Researcher: The target is an archaeal Trm112 family protein, with this sequence: MKRRLMEILACPIDKHYPLDLLVFEEKEEIVEGLLVCSECDRWYPISDEIPQLLPDDLRESMEDLRWLAKWKERVPERVLTSGKPFSLK

The starting minibinder is: NDHESLARFLNMASSDPAGFVDYLNNASEKDFEDFAKGVGMDAVSLSPKGRRKMKRILRKMKNKFRKHPRTVAFIDLTLSYLDAN

Structure prediction before any mutation:
């Protein structure tokens, strides 16, 4: 994902813009990272260069929570414990 | 490549599914094909792992929109660019 895309990406649920970005792995592009909506506390993984801005009904909790646990040392505590649609608690 | 077409597709389909269906139903054949090509070629530019993940997402969306033939055709056309590369 190119950083320029932050200029157009909005929360798919409440359309809040801009999203908050945390970068976990970057080469020429962002490979792994986290997008957070500050209005509804929904989070969206950037995984394999793809910003997964999916609505709740297309999210898969086991996969998403596995990804969240993989990056738990980098993910903010609020997202880990109270993030939507899923959290580790 | 900045993946703008891919990002617009994900935002439109996710944030306003009914509006996305209506947009595709009323789009000209040229605009429909240009948009599907843009999304498909952006997905082709991903890593091999990213392309596999994007195919999985597109198949989930195809199932979600299964009652809307033009939206399904759009997703199938998009997938055809990934399958050709």
């Amino acid at each position: 994902m190119k950083r320029r895309l932050m200029e157009i990406l909005a929360c798919p649920i409440d359309k809040h813009y801009p999203l908050d970005l945390l970068v976990f792995e970057e080469k020429e592009e962002i490979v792994e990272g986290l997008l957070v909506c500050s209005e509804c506390d929904r989070w969206y993984p950037i995984s394999d260069e793809i910003p997964q801005l999916l609505p709740d009904d297309l999210r898969e909790s086991m996969e998403d929570l596995r990804w969240l646990a993989k990056w738990k040392e980098r993910v903010p505590e609020r997202v880990l414990t109270s993030g939507k649609p899923f959290s580790l608690k | 490549n900045d993946h703008e077409s891919l990002a617009r597709f994900l935002n439109m389909a996710s944030s306003d599914p009914a509006g996305f269906v209506d947009y595709l139903n009323n789009a000209s054949e040229k605009d429909f094909e240009d948009f599907a090509k843009g999304v498909g070629m952006d997905a082709v530019s991903l890593s091999p792992k990213g392309r596999r993940k994007m195919k999985r997402i597109l198949r989930k969306m195809k199932n979600k929109f299964r009652k809307h033939p033009r939206t399904v055709a759009f997703i199938d056309l998009t997938l055809s660019y990934l399958d050709a590369n």

Modeller: All structures and binding changes here come from computational prediction, not from laboratory measurement.

Researcher: If we put Glu4Asn and Ala7Leu into the binder, does it hold the target any differently?

Modeller: Yes, its predicted hold weakens. In the binder's first helix, Glu4 forms a salt bridge with target Arg4, while Ala7 grazes target Leu5, Ile8 and Leu9. Asparagine removes the charge and leucine may crowd a tight spot, but the mutant cannot be placed reliably, so these are guesses. The starting design remains the running best.

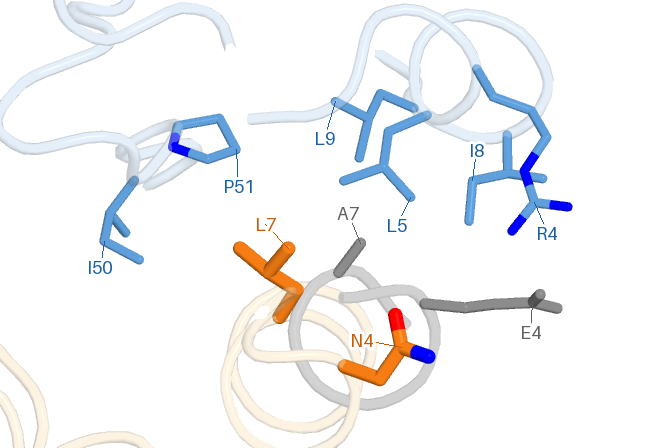
Binder edits Glu4Asn and Ala7Leu near target Arg4, Leu5, Ile8 and Leu9, with old side chains gray, new ones orange and target residues blue. Only one of the repeated predictions is pictured each time, with dashes for its possible hydrogen bonds; the text counts only contacts that most of the models share.

Researcher: Will the target be bound less tightly after His3Tyr?

Modeller: Yes, less tightly in the prediction. Binder His3, in the opening loop, only brushes target Leu5 and Glu29. Tyrosine hydrogen-bonds to target Glu49 instead, so the contacts alone don't explain the decline.

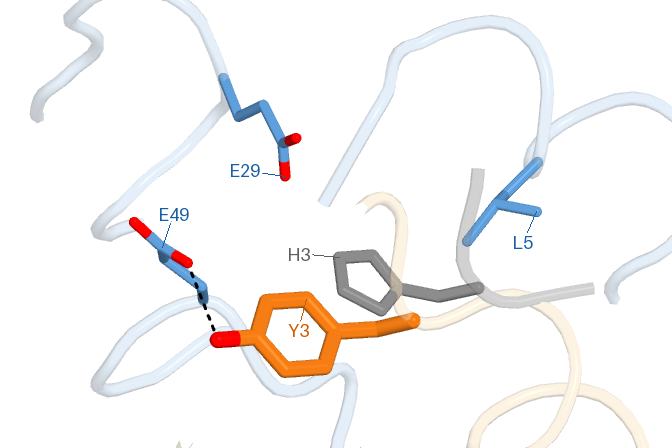
Binder edit His3Tyr with target Leu5, Glu29 and Glu49.

Researcher: With Asp2Ser and Lys60Arg, would the binder hold on more firmly?

Modeller: No, it is expected to hold about as firmly, and neither edit is kept. Serine, like aspartate, rests against target Lys2. In the binder's fourth helix, Arg60 trades lysine's salt bridge with target Glu60 for hydrogen bonds to the backbone of target Asp57 and Leu58. Gains and losses may cancel.

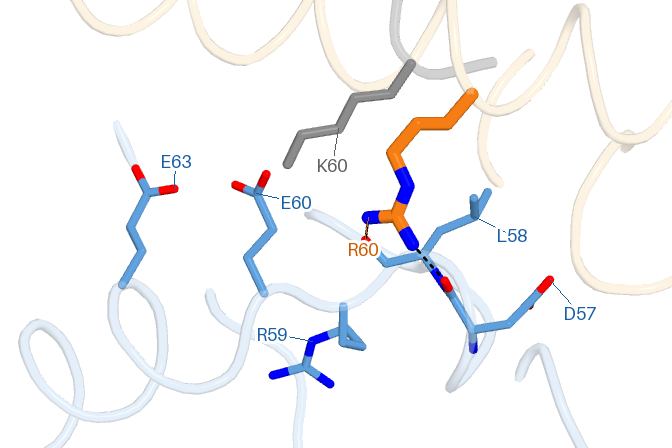
Binder edit Lys60Arg with target Asp57, Leu58 and Glu60.

Researcher: Do Ser14Ile and Lys53Gln leave affinity intact?

Modeller: No, predicted affinity drops sharply. Binder Ser14 hydrogen-bonds to the backbone of target Leu53, while binder Lys53 hydrogen-bonds to target Ser47 and pairs with target Asp48. Isoleucine lacks the hydroxyl and glutamine the charge. Either loss could matter, though the mutant's position on the target is too uncertain to show new contacts.

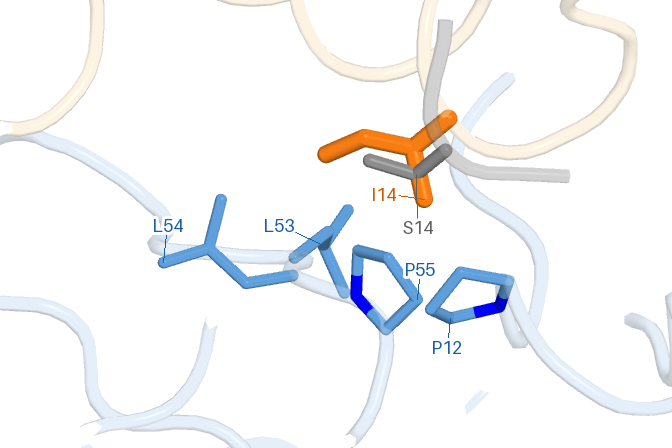
Binder edit Ser14Ile with target Pro12, Leu53 and Pro55.

Researcher: Does swapping in Asp2Pro and Lys53Ile change the hold?

Modeller: Yes, the modelled hold loosens, and no dependable bound arrangement emerges. Binder Asp2 normally lies against target Lys2, and proline may constrain that loop. Isoleucine might preserve binder Lys53's contact with target Ile50, but cannot supply its salt bridge or hydrogen bond.

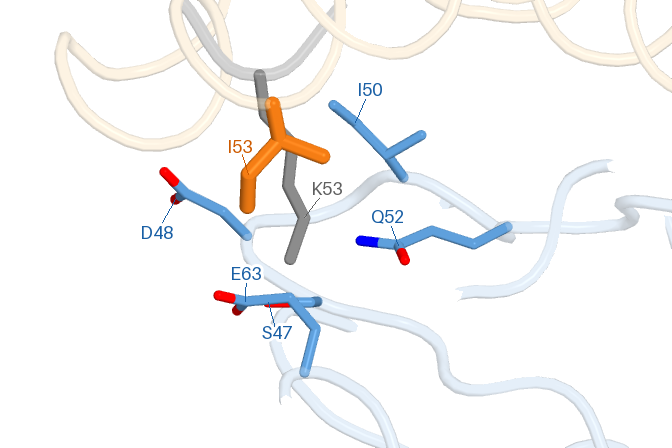
Binder edit Lys53Ile with target Ser47, Asp48 and Ile50.

Researcher: Is binding less tight after His3Asn and Lys49Tyr?

Modeller: Yes, it is computed to be less tight. Binder Asn3 makes only glancing contacts, as histidine does. In the fourth helix, binder Lys49 sits against target Asp48, whereas tyrosine hydrogen-bonds to target Glu63. Binder Lys53 also switches its hydrogen bond from target Ser47 to Gln52. That rearrangement may be unfavorable, but the edits' effects can't be separated.

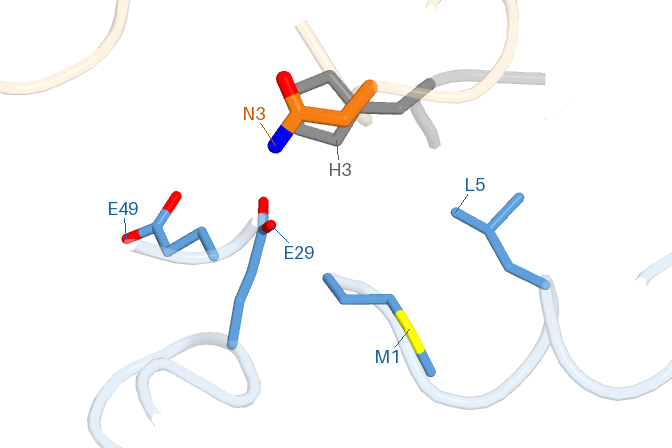
Binder edit His3Asn with target Met1, Leu5, Glu29 and Glu49.

Researcher: Would Ile57Lys give a firmer hold?

Modeller: No, the predicted hold is less firm. Binder Ile57, in the fourth helix, lightly contacts target Gln52 and Leu54. Lysine hydrogen-bonds to the former and leans on the latter, but binder Lys53 loses its bond to target Ser47. Placing a charge beside a leucine may cost more than the new bond returns.

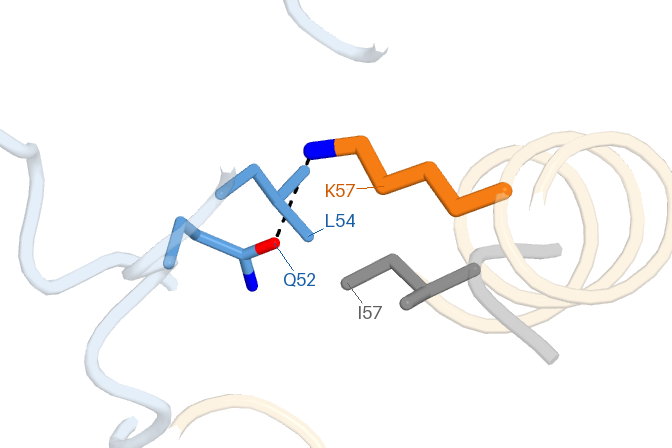
Binder edit Ile57Lys with target Gln52 and Leu54.

Researcher: Does Met61Phe leave affinity unchanged?

Modeller: No, predicted affinity increases. From the fourth helix, binder Met61 contacts target Leu58, while phenylalanine reaches target Leu54 and Pro55 as well. Its broad, rigid ring probably covers this nonpolar patch more fully. This mutant becomes the running best.

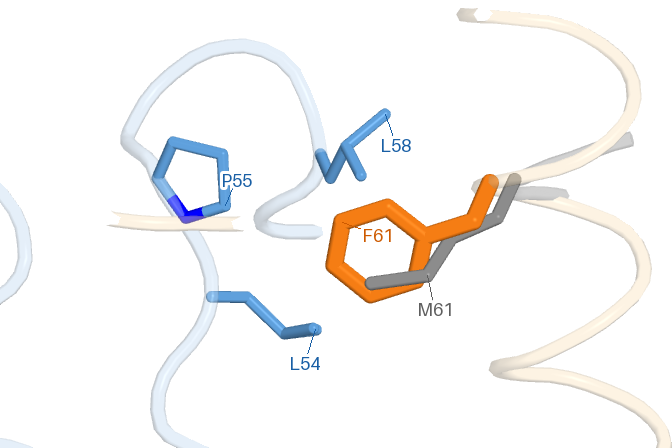
Binder edit Met61Phe with target Leu54, Pro55 and Leu58.

Researcher: If we add Ser15Val and Lys64Tyr, does the binder hold on differently?

Modeller: Yes, it is predicted to lose some hold, so neither is kept. In the first helix, valine retains serine's contact with target Pro12 and adds target Lys15. In the fourth, tyrosine stays against target Leu58 but forfeits lysine's salt bridge with target Asp57, a plausible source of the loss.

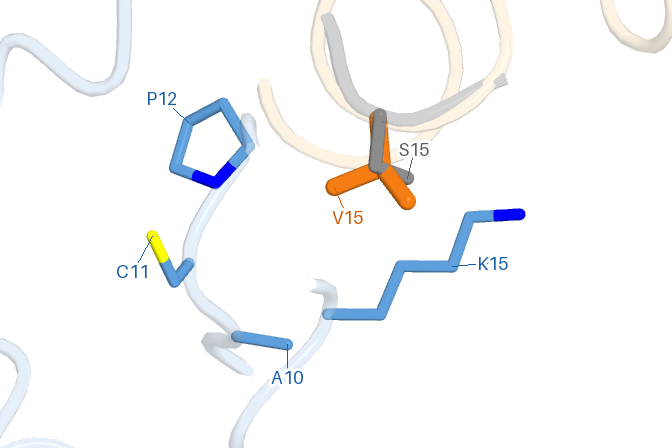
Binder edit Ser15Val with target Pro12 and Lys15.

Researcher: Will the target be bound less tightly after Phe61Gln?

Modeller: Yes, far less tightly by prediction. Glutamine still meets target Leu58 but gives up the ring's contacts with target Leu54 and Pro55, and binder Ser47 and Lys53 lose hydrogen bonds. As a lone edit, it suggests that this patch needs hydrophobic cover.

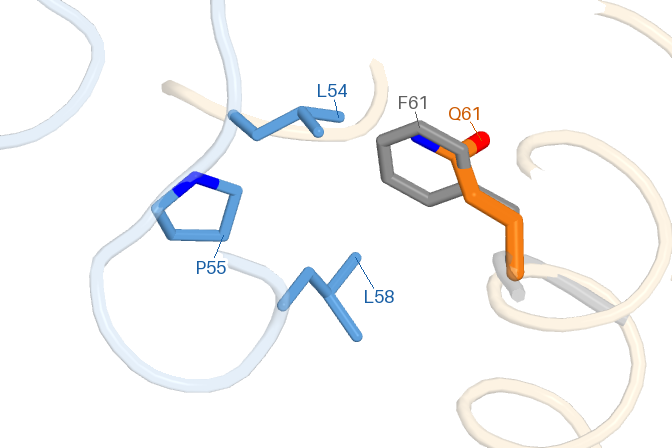
Binder edit Phe61Gln with target Leu54, Pro55 and Leu58.

Researcher: Would the binder hold more firmly with Lys60Thr?

Modeller: No, less firmly, as modelled. In the running best, binder Lys60 forms a salt bridge with target Glu60 and a hydrogen bond to the backbone of target Leu58. Threonine merely rests against that leucine, apparently lacking the reach and charge for the rest.

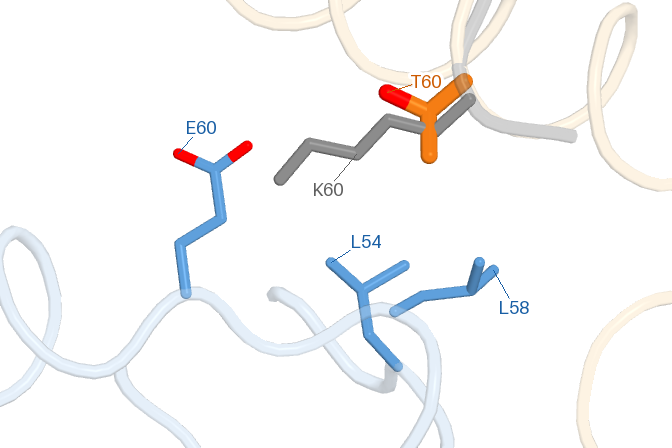
Binder edit Lys60Thr with target Leu58 and Glu60.

Researcher: Does affinity stay the same with Ser15Val and Arg56Lys?

Modeller: No, computed affinity rises. Binder Val15 touches target Ala10, Pro12 and Lys15, where serine meets only the proline. In the fourth helix, binder Lys56 pairs with target Glu60 and Glu63, whereas arginine in the running best pairs only with Glu63. Either edit could help, and both carry forward. Valine's presence here also makes Lys64Tyr the likelier cause of the earlier decline.

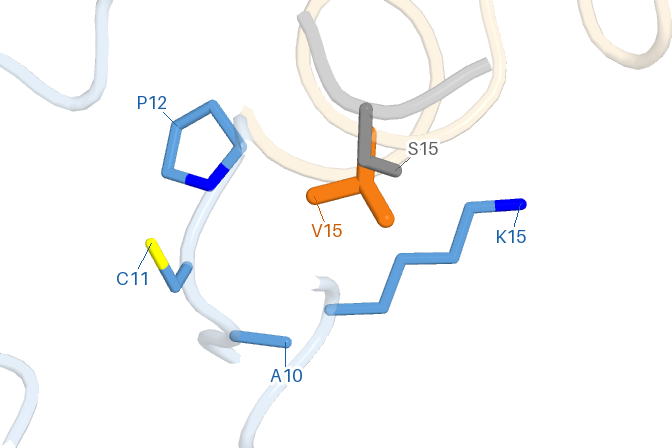
Binder edit Ser15Val with target Ala10, Pro12 and Lys15.

Researcher: Do His3Asp and Lys56Tyr alter the hold?

Modeller: Yes, the expected hold is weaker. Unlike the loosely engaged histidine, binder Asp3 forms a salt bridge with target Lys2, but it also sits near the negative target Glu29. Binder Tyr56 replaces lysine's salt bridges with a hydrogen bond to target Glu63. Repulsion, lost charge pairing or both may be responsible.

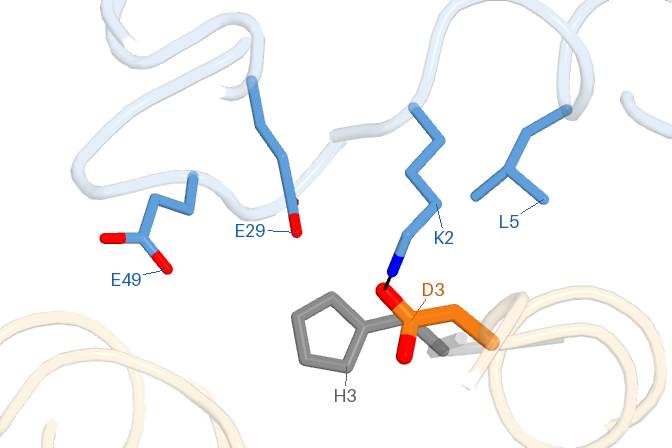
Binder edit His3Asp with target Lys2, Leu5 and Glu29.

Researcher: Is the target held less tightly after Val15Thr and Lys60Arg?

Modeller: Yes, less tightly, the prediction says. Binder Thr15 keeps target Ala10 and makes a backbone hydrogen bond to target Lys15, but loses valine's snug fit against target Pro12 and Lys15. Binder Arg60 pairs with target Glu63 as well as Glu60, while binder Lys56 loses its bridge to the latter. Poorer packing or competition between the positive side chains could explain it.

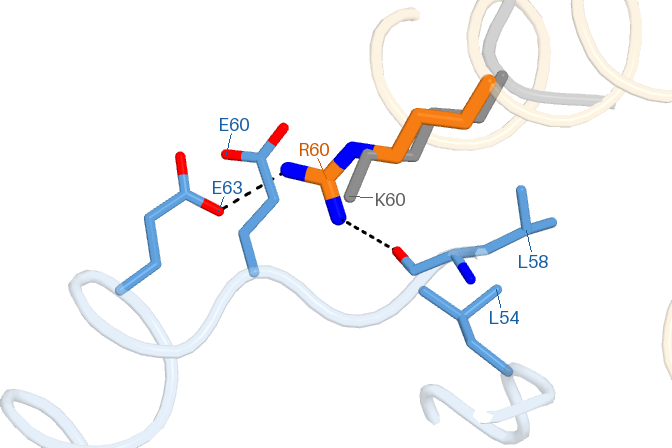
Binder edit Lys60Arg with target Leu58, Glu60 and Glu63.

Researcher: Would Asp2Leu make the hold firmer?

Modeller: No, it is predicted to be far less firm. Both side chains lie against target Lys2, and leucine even removes a like charge near target Glu29, so local contacts explain little. However, binder Glu4 and Asn11 lose contact with target Ile8, and binder Leu10 with target Pro51, suggesting that the first helix sits less well.

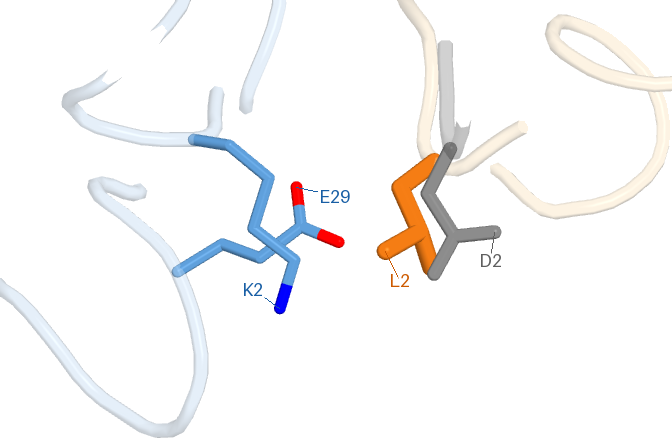
Binder edit Asp2Leu with target Lys2 and Glu29.

Researcher: Do Leu6Met and Lys49Ser leave affinity where it is?

Modeller: No, modelled affinity increases, and both edits join the running best. In the first helix, binder Leu6 has no consistent target contact, while methionine skims target Glu49 and Ile50. Binder Ser49 hydrogen-bonds to target Asp48, which lysine only rests against. A short hydroxyl side chain may suit that spacing, though neither edit is tested alone.

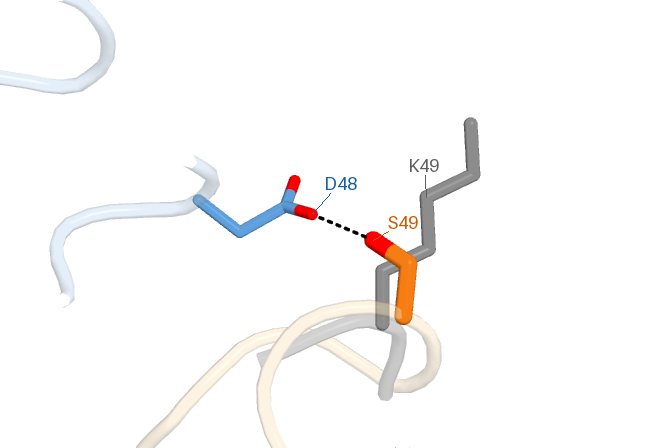
Binder edit Lys49Ser with target Asp48.

Researcher: If we swap in Ser47Leu and Phe61Val, is the hold any different?

Modeller: Yes, the predicted hold is much weaker. Binder Ser47, in a loop, just reaches target Asp48, and leucine finds no lasting partner. Binder Val61 scarcely meets target Leu58, where phenylalanine covers both it and target Leu54. That echoes Phe61Gln, although the loop edit may contribute.

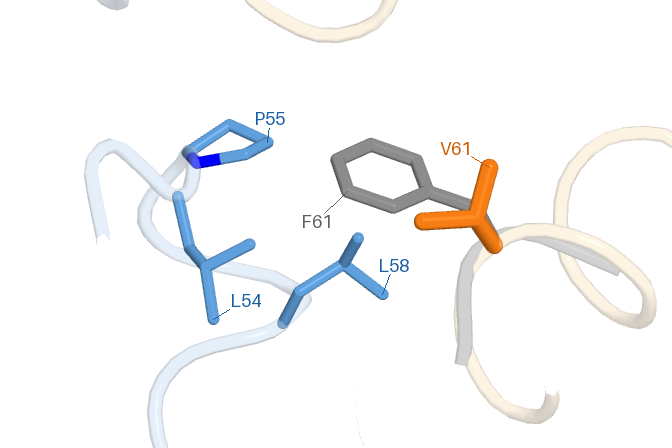
Binder edit Phe61Val with target Leu54, Pro55 and Leu58.

Researcher: Which design ranks best overall?

Modeller: The one combining Leu6Met, Ser15Val, Lys49Ser, Arg56Lys and Met61Phe. It is predicted to bind far better than the start, with a confidently modelled interface.

Its sequence is: NDHESMARFLNMASVDPAGFVDYLNNASEKDFEDFAKGVGMDAVSLSPSGRRKMKKILRKFKNKFRKHPRTVAFIDLTLSYLDAN

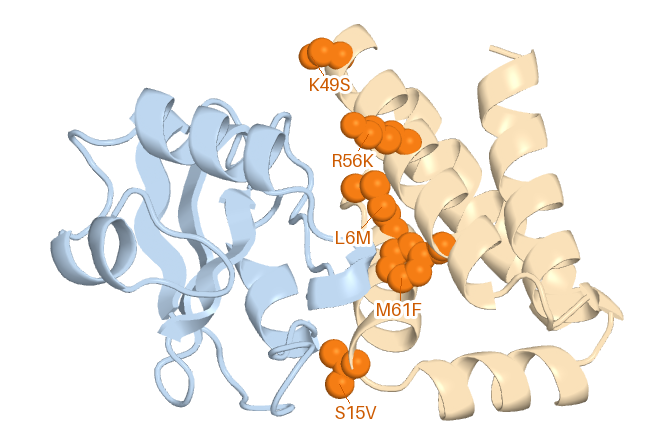
The final complex, with the target pale blue, the binder pale orange and side chains that differ from the start as orange spheres.

Researcher: What does this target want from a binder?

Modeller: The predictions favor hydrophobic cover bordered by matched charges. The clearest case is binder position 61, where phenylalanine over target Leu54 and Leu58 outranks methionine and glutamine. Nearby, they favor lysines facing the target's acidic residues: binder Lys53 with Asp48, Lys56 with Glu60 and Glu63, Lys60 with Glu60, and Lys64 with Asp57. Of those lysines, only Lys60 is tested by a lone edit.

Toward the binder's N-terminus, they favor Asp2 and Glu4 near target Lys2 and Arg4, a small Ala7 against target Leu5, Ser14 bonding to the backbone of target Leu53, and nonpolar Val15 over target Pro12. Binder Met6 and Ser49 are favored together. Apart from Asp2, these preferences rest on paired edits. Binder Leu10, Asn11, Leu46 and Met54 also line the interface but are never varied.

The predictions argue against leucine at binder position 2, tyrosine at 3, lysine at 57, a small or polar side chain at 61, and neutral replacements for the salt-bridging lysines. They also caution against trusting a new hydrogen bond, since several mutants gain one and still rank lower.